User: Which surface does this 76-residue minibinder cover on its target, citrate lyase holo-[acyl-carrier protein] synthase from Clostridia?

Target: MNMIREISLQELLRARELRAARQKELINKYQACLISFMVNTPGKFKLTVLSKKIHDEGSKVLRETFEKEYIFPIYQEVHKKATGIESFILVNMDEIKLKKILVEIEDNHLLGRLFDFDVINKEYQNISRQTIKKRGRRCLLCKDQAAVCVRSQKHSYEELLEKINTISKEYFNMMSG

Starting binder: MRLYETKYAYILEFTYKDGTVITIIVFKEFPNTIKKALKFIEDEYKETIEKLKKEPDPDLEAYAEGLKAFIDMLKQ

Predicted starting complex, target first:
């Protein structure tokens, strides 16, 4: 079956439901904080050569950060699906410290605005940026918060994809040089 | 199905017929981590077998076989 294909709304909603159920199962069984990692993919194509490459880079950045911060993951699952790549990482540490570390990556790494790191604690609560007194995620194209731009549909999929291609090309060229 | 070991982890990689790939990674760093993971994978295996008793599914049969092999690897 061709994994690089348009994804329906129904498929995305089912994938989100399954993802949430798996998050709860893993947290319950390991009694630890969970990092849920996905790549921000506007439009109907969720698994592409580029999105996989960005996910691989985000995973590498995460491993490097864990080494630097002396964080030792317990367990990891990666689901490579037509609806996107989903990573689940169990870490036994304070959820506030973990969220701060991940937000630093999202805000400061050249690809960081494409990394979607959720931290879910042992009580199944998603730790928000507001909880750690950080601003909402910035839009790829403008100075507004990303959530505002998405809600208002301020930018076309074509504009967003073009920006993603530009940022990614710059980043990966720099890494090879 | 791919089953392998790196310096830092035991890895099971399973591919469903629709092309979905599930990778399970059990890290070696903490001794109790493998014991907890083994318990979890054994529970996952039992749940999969119970699902198969109710509804046959070739993908789940192959997944169960992969989990069984992974359990054997983790017990070494």
């Amino acid at each position: 079956m061709n994994m690089i294909r348009e994804i329906s709304l129904q498929e995305l909603l089912r994938a989100r439901e399954l993802r949430a159920a798996r998050q709860k199962e893993l947290i319950n069984k390991y009694q630890a904080c969970l990092i849920s990692f996905m790549v921000n993919t506007p439009g109907k194509f969720k698994l592409t050569v580029l999105s996989k490459k960005i996910h691989d880079e985000g995973s590498k950045v995460l491993r490097e950060t864990f080494e630097k911060e002396y964080i030792f993951p317990i367990y990891q699952e990666v689901h490579k699906k037509a609806t996107g790549i989903e990573s689940f990482i169990l870490v036994n540490m304070d959820e506030i410290k973990l969220k701060k570390i991940l937000v630093e990556i999202e805000d400061n790494h050249l690809l960081g605005r494409l990394f979607d790191f959720d931290v879910i604690n042992k009580e199944y609560q998603n730790i928000s940026r507001q909880t750690i007194k950080k601003r909402g995620r910035r839009c790829l194209l403008c100075k507004d918060q990303a959530a505002v731009c998405v809600r208002s549909q301020k930018h076309s999929y074509e504009e967003l994809l073009e920006k993603i291609n530009t940022i990614s090309k710059e980043y990966f060229n720099m890494m090879s040089g | 199905m791919r089953l392998y070991e790196t310096k830092y982890a035991y890895i099971l990689e399973f591919t469903y017929k629709d092309g979905t790939v599930i990778t399970i990674i059990v890290f070696k760093e903490f001794p109790n981590t493998i014991k907890k993971a083994l318990k979890f994978i054994e529970d996952e295996y039992k749940e999969t077998i119970e699902k198969l008793k109710k509804e046959p599914d070739p993908d789940l049969e192959a997944y169960a076989e992969g989990l069984k092999a992974f359990i054997d690897m983790l017990k070494q």

Model: It covers the target strand from I74 to K80, the flanking loops, and a helix face bearing R22, E25, L26, K29 and Y30. The binder's third strand pairs with that strand through backbone hydrogen bonds, while its first helix meets the target helix. All structures and effects on binding described here are computed predictions, not laboratory measurements.

User: What do the binder replacements T33N and K36M do together?

Model: Both sit in the first helix, where T33 rests against target I74 and K36 only grazes target Y30. The modelled interaction gets stronger. N33 keeps the I74 contact and M36 packs against Y30, plausibly because uncharged methionine suits an aromatic ring, though neither replacement can be credited alone. This candidate becomes the running best, the base for edits and comparisons until something outranks it.

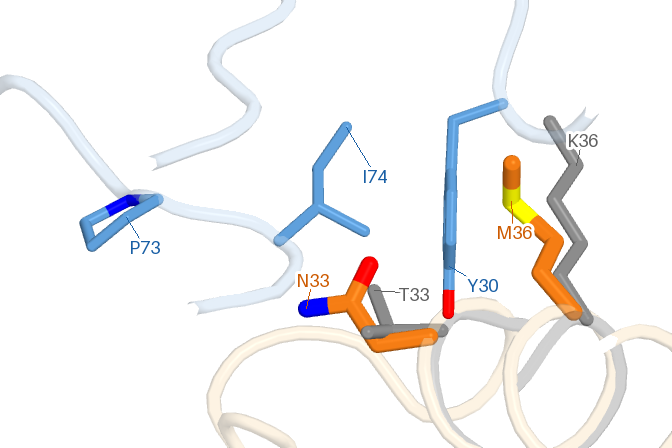
T33N and K36M beside target Y30, P73 and I74, with old side chains gray, new ones orange and target residues blue. Only one of the repeated predictions is pictured each time, with dashes for its possible hydrogen bonds; a bond that most other predictions lack is treated as absent in the text.

User: How about I22V with E47R?

Model: I22, on the pairing strand, touches target H79, and helix residue E47 lies near the similarly charged target E25. Predicted affinity falls. V22 still reaches H79, while R47 forms a salt bridge with E25 but approaches the positive target R22. Either that repulsion or valine's smaller surface could be responsible.

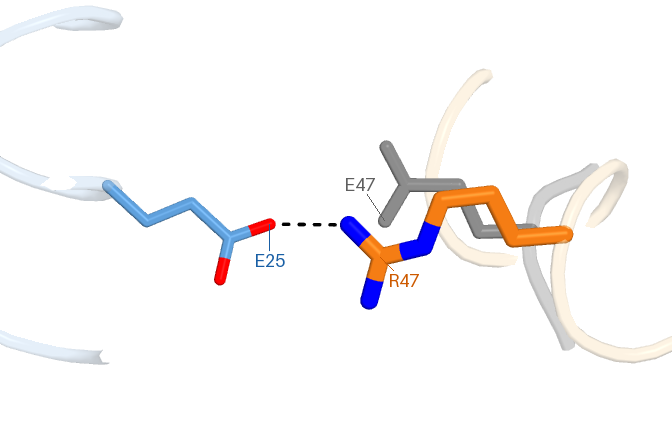
E47R beside target E25.

User: What happens with I25N?

Model: I25 lies against target Q76 and pairs with its backbone. This candidate ranks worse, although N25 keeps both contacts and adds a hydrogen bond to Q76, and binder V21 gains packing with target K80. Asparagine generally suits strands less well than isoleucine, which may outweigh those gains.

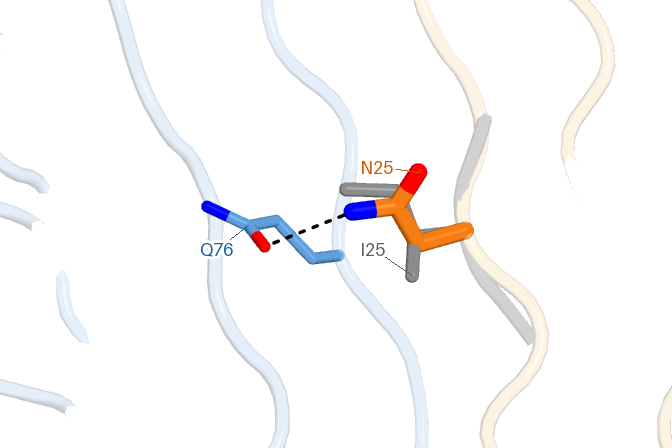
I25N beside target Q76.

User: And F30V?

Model: F30, in a binder loop, leans on target F72. The replacement is predicted to be neutral and is not kept. V30 touches both F72 and I74 of the target, and binder N33 gains a hydrogen bond to the I74 backbone, so an aromatic ring seems dispensable here.

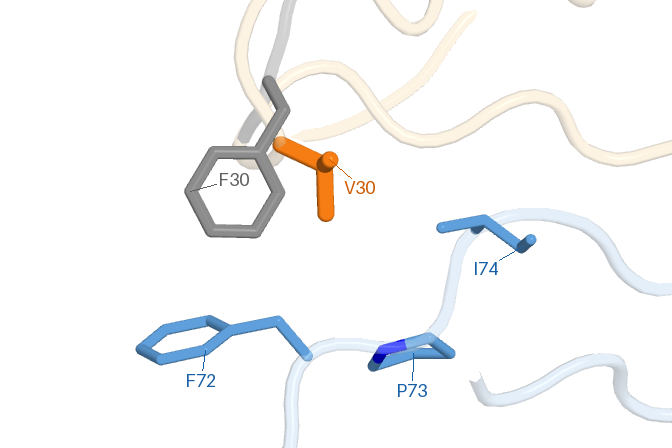
F30V beside target F72, P73 and I74.

User: What comes of D43N with E47I?

Model: On the running best's helix, D43 forms a salt bridge with target K29, and E47 sits near target E25. Predicted affinity hardly moves, and the pair is left behind. Neither new side chain holds a lasting contact. Losing an attraction and a repulsion may cancel out, or both may matter little.

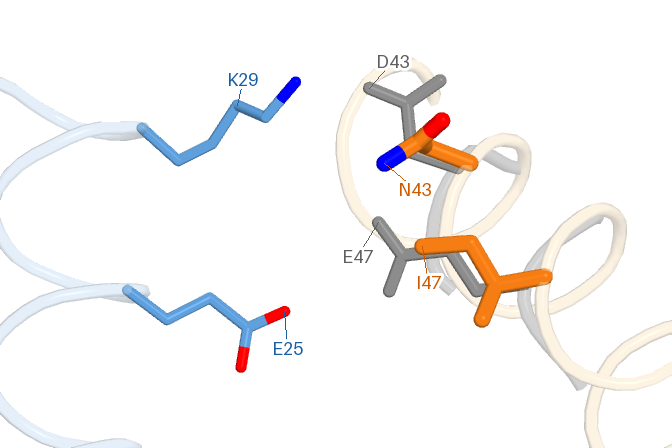
D43N and E47I beside target E25 and K29.

User: What does A37Y do?

Model: A37, in the binder helix, just brushes target Y30. The modelled interaction gets much weaker. Y37 lies against target I74 and hydrogen bonds to its backbone, but binder F27 loses its own backbone bond there, and binder V26 and N33 lose their packing. The large, rigid ring probably displaces its neighbors.

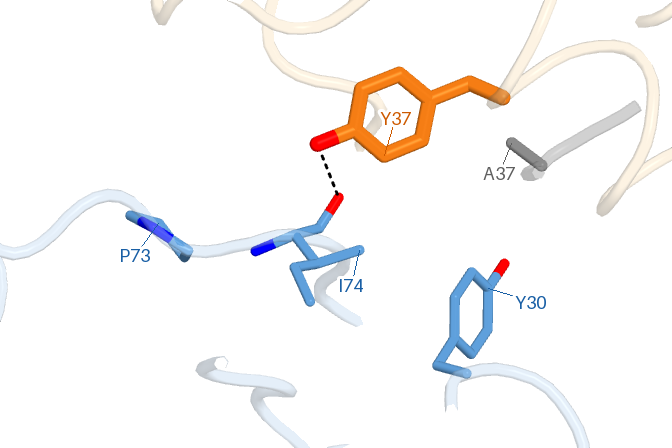
A37Y beside target Y30, P73 and I74.

User: How does V26R with D43E fare?

Model: Strand residue V26 sits against target Y75, while D43 pairs with target K29. The candidate ranks far worse. Its placement on the target is too uncertain for contacts to explain why. Putting a charge into a hydrophobic contact is a plausible cause, but V26R is not tested alone.

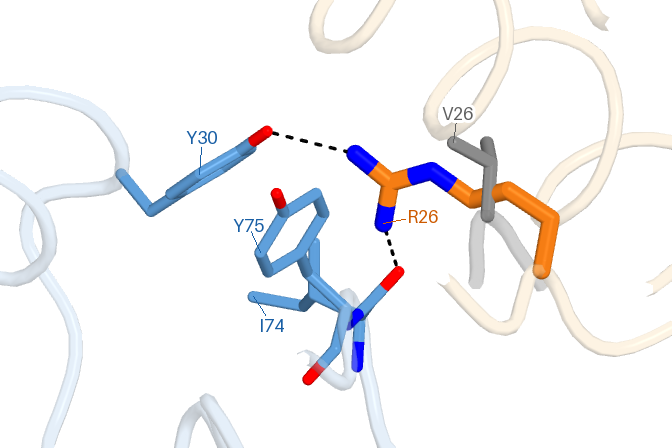
V26R beside target Y30, I74 and Y75.

User: What about I22T and E44W?

Model: I22 contacts target H79, and helix residue E44 forms a salt bridge with target R22 while lying near target E25. The pair is predicted to be deleterious. T22 adds a hydrogen bond to H79, and W44 spreads over target R22, L26 and Y75. These gains may not repay the lost salt bridge or the lost isoleucine.

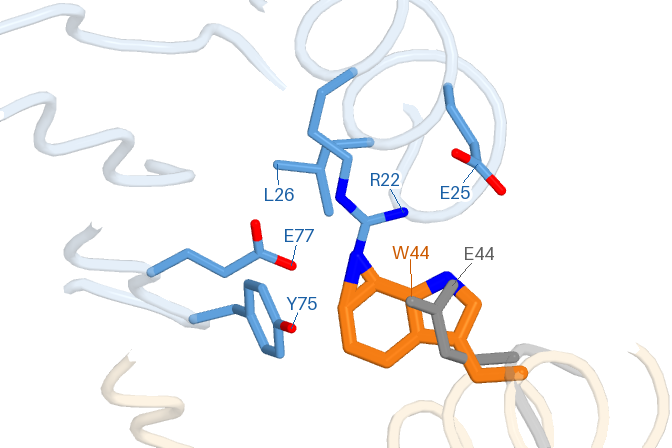
E44W beside target R22, E25, L26, Y75 and E77.

User: And A37L with E44Q?

Model: A37 skims target Y30, and E44 pairs with target R22. Predicted affinity falls sharply. L37 presses against Y30, Q44 makes only glancing contacts, and binder V26, F27 and F40 each lose an interaction. Crowding by leucine and the missing salt bridge could both contribute.

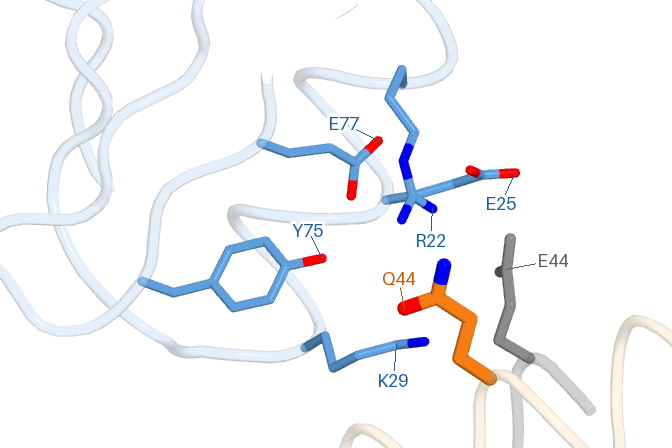
E44Q beside target R22, E25, K29, Y75 and E77.

User: What follows from F27Y with E29G?

Model: Strand residue F27 covers target P73 through Q76 and bonds to the I74 backbone, while loop residue E29 touches target F72. The ranking is about level, so the running best stands. Y27 keeps the backbone bond and trades I74 packing for a hydrogen bond to Q76, and G29 makes no stable contact. The changes may be minor or may offset each other.

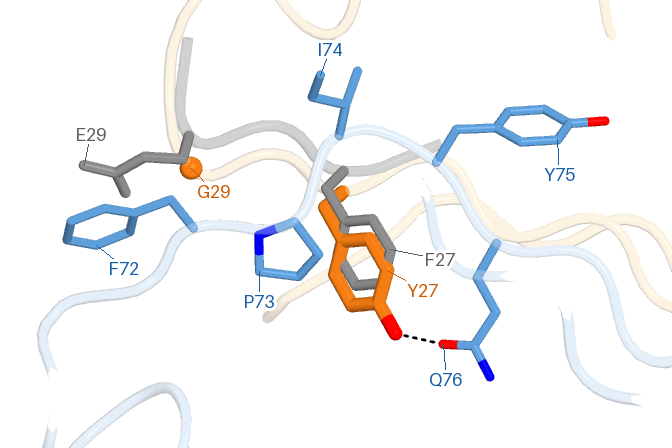
F27Y and E29G beside target F72 through Q76.

User: How about I22R with A37M?

Model: I22 rests on target H79, and A37 scarcely reaches target Y30. Together the replacements are predicted to be neutral, and neither is kept. The new arginine hydrogen bonds to H79 but nears the target's own R22. M37 fits against target Y30, I74 and Y75 with the strand contacts intact. Flexible methionine may adapt to the space, though the arginine could be masking a cost.

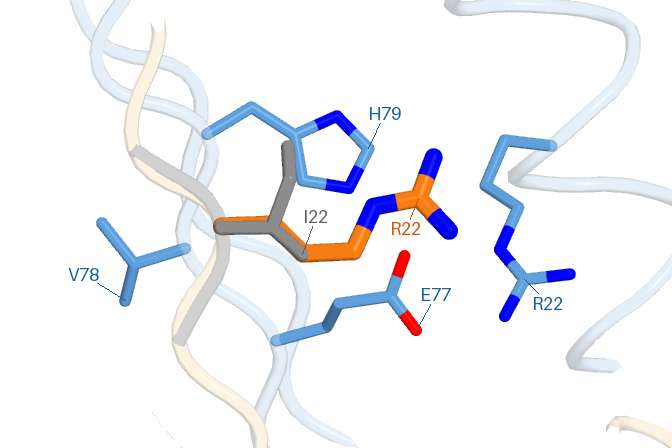
Binder I22R beside target R22, E77, V78 and H79.

User: What does A37L do alone?

Model: It again replaces the alanine that grazes target Y30, and the modelled interaction gets far weaker. L37 contacts target Y30 and I74, but binder M36 loses Y30, and binder F40 loses target L26 and Y75. Leucine is therefore enough for a large predicted loss, perhaps because its branched end cannot settle as methionine can.

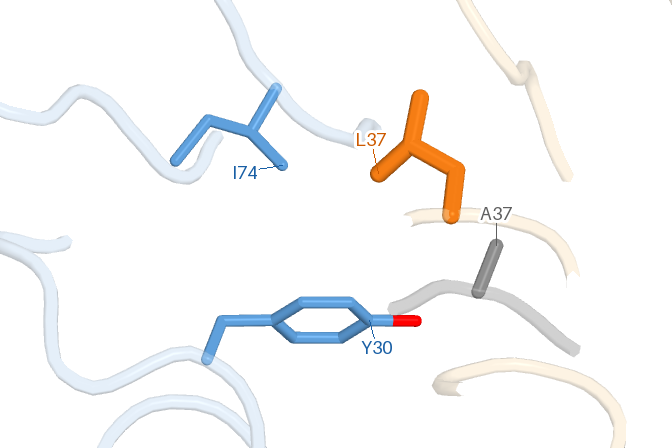
A37L beside target Y30 and I74.

User: And A37S?

Model: Starting from the same faint contact between A37 and target Y30, predicted affinity rises. S37 nestles against Y30 and hydrogen bonds to it, and binder V21 gains packing with target K80. Serine likely offers the tyrosine a polar partner without crowding the interface. A37S joins T33N and K36M in the running best.

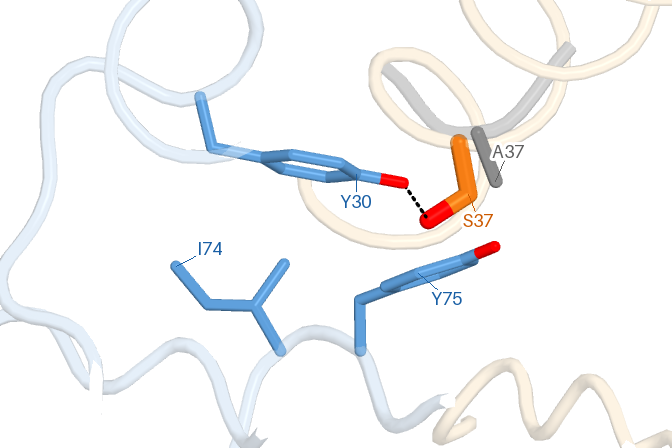
A37S beside target Y30, I74 and Y75.

User: What happens with E29G by itself?

Model: E29 lies against target F72. Predicted affinity stays about the same, and the replacement is not carried forward. Glycine gives up that contact, and binder V21 loses its packing with target K80, suggesting that neither contributes much.

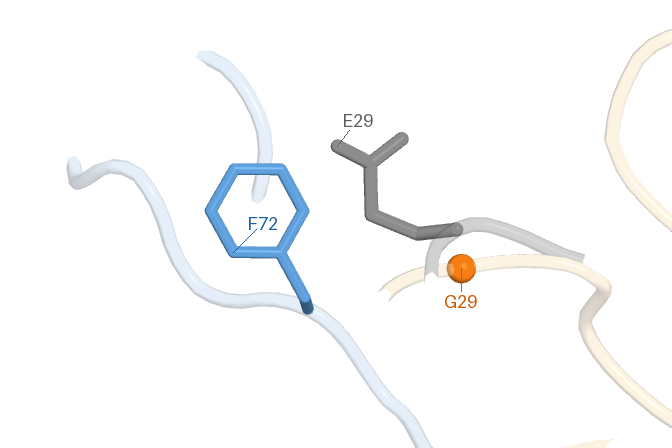
E29G beside target F72.

User: And F27Y by itself?

Model: F27 spans target P73 through Q76. This candidate ranks alongside the running best, which stays unchanged. Y27 retains the contacts and adds a hydrogen bond to Q76, which may merely replace one with water.

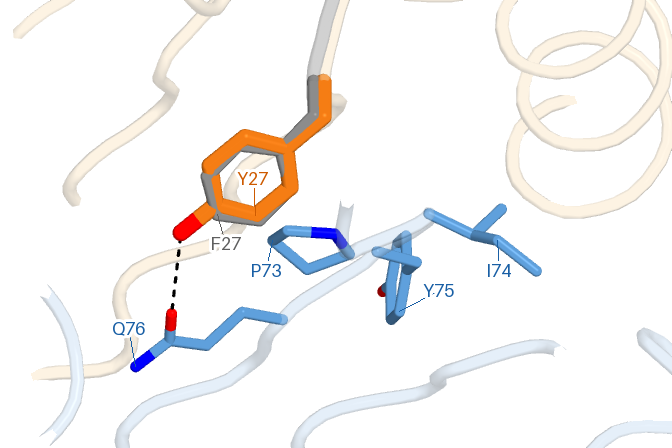
F27Y beside target P73, I74, Y75 and Q76.

User: How does S37H fare?

Model: S37 touches and hydrogen bonds to target Y30. The replacement is predicted to be deleterious. H37 keeps both interactions and reaches target I74, but binder N33 loses I74, and target K29 switches from binder D43 to E44 and E47. The rigid ring probably shifts the helix.

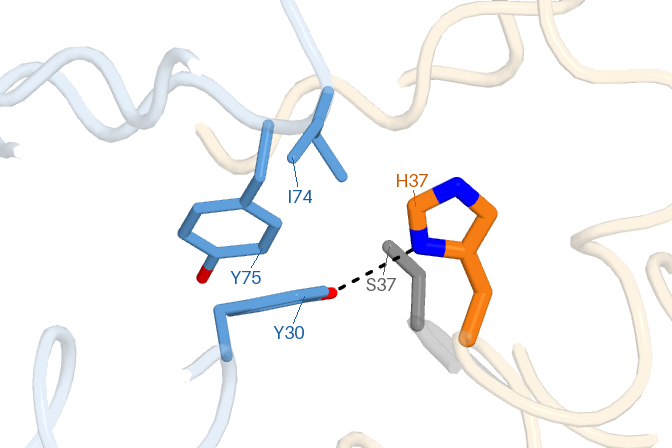
S37H beside target Y30, I74 and Y75.

User: What about G19A with S37R?

Model: Strand residue G19 lightly brushes target M3 and K80, while S37 bonds to target Y30. Predicted affinity falls steeply. A19 only skims K80. R37 leaves Y30 and bonds to the backbone of target I74, while binder F27 loses I74 and binder V26 loses target Y75. The resemblance to A37Y points to arginine disturbing the strand pairing, although G19A may share the cost.

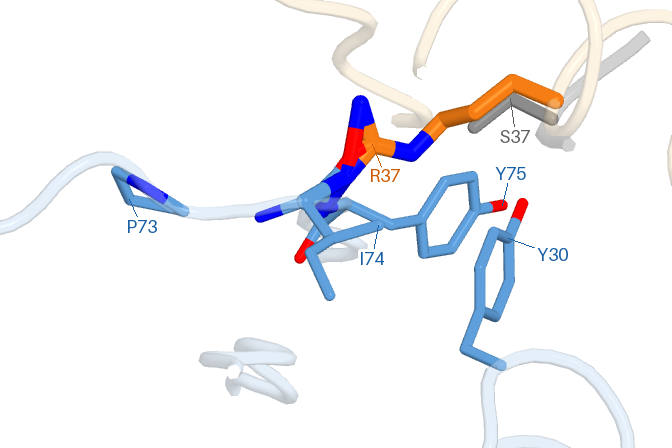
S37R beside target Y30, P73, I74 and Y75.

User: Which candidate ranks best overall?

Model: The one carrying T33N, K36M and A37S. It ranks far better than the start, and its interface is predicted with confidence.

Its sequence: MRLYETKYAYILEFTYKDGTVITIIVFKEFPNNIKMSLKFIEDEYKETIEKLKKEPDPDLEAYAEGLKAFIDMLKQ

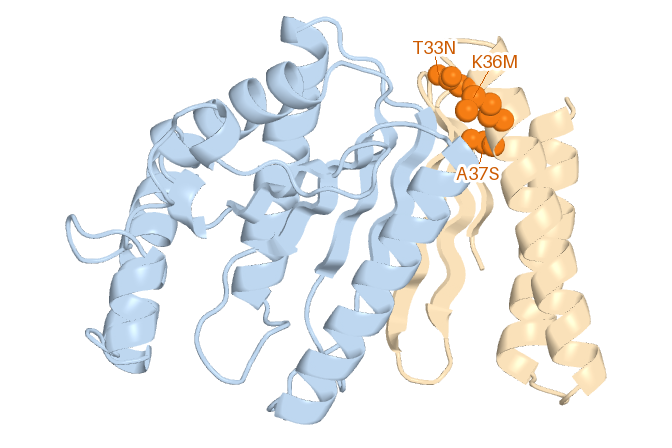
The whole complex, with the target pale blue, the binder pale orange and the side chains from T33N, K36M and A37S as orange spheres.

User: What does this target want from a binder?

Model: The predictions favor a hydrophobic binder strand whose V21, T23, I25 and F27 pair with the backbone of target K80, V78, Q76 and I74, with binder I24 and V26 against target Y75. On the binder helix, they favor N33 and M36 as a pair and a small hydrogen bonding serine at 37 facing target Y30. The best candidate also keeps aromatic F40 across target L26, K29, Y30 and Y75, and acidic E44 opposite target R22.

Binder loop positions 29 and 30 appear tolerant, as do 43 and 47 when neutralized together, and 27 accepts phenylalanine or tyrosine. The predictions disfavor asparagine at 25 and leucine, tyrosine or histidine at 37, where methionine is tolerated alongside I22R. Arginine at 26, 37 or 47, smaller residues at 22 and loss of E44 also look unfavorable, though only from paired replacements. Added contacts tend not to raise predicted affinity when they disturb the existing strand pairing or helix packing.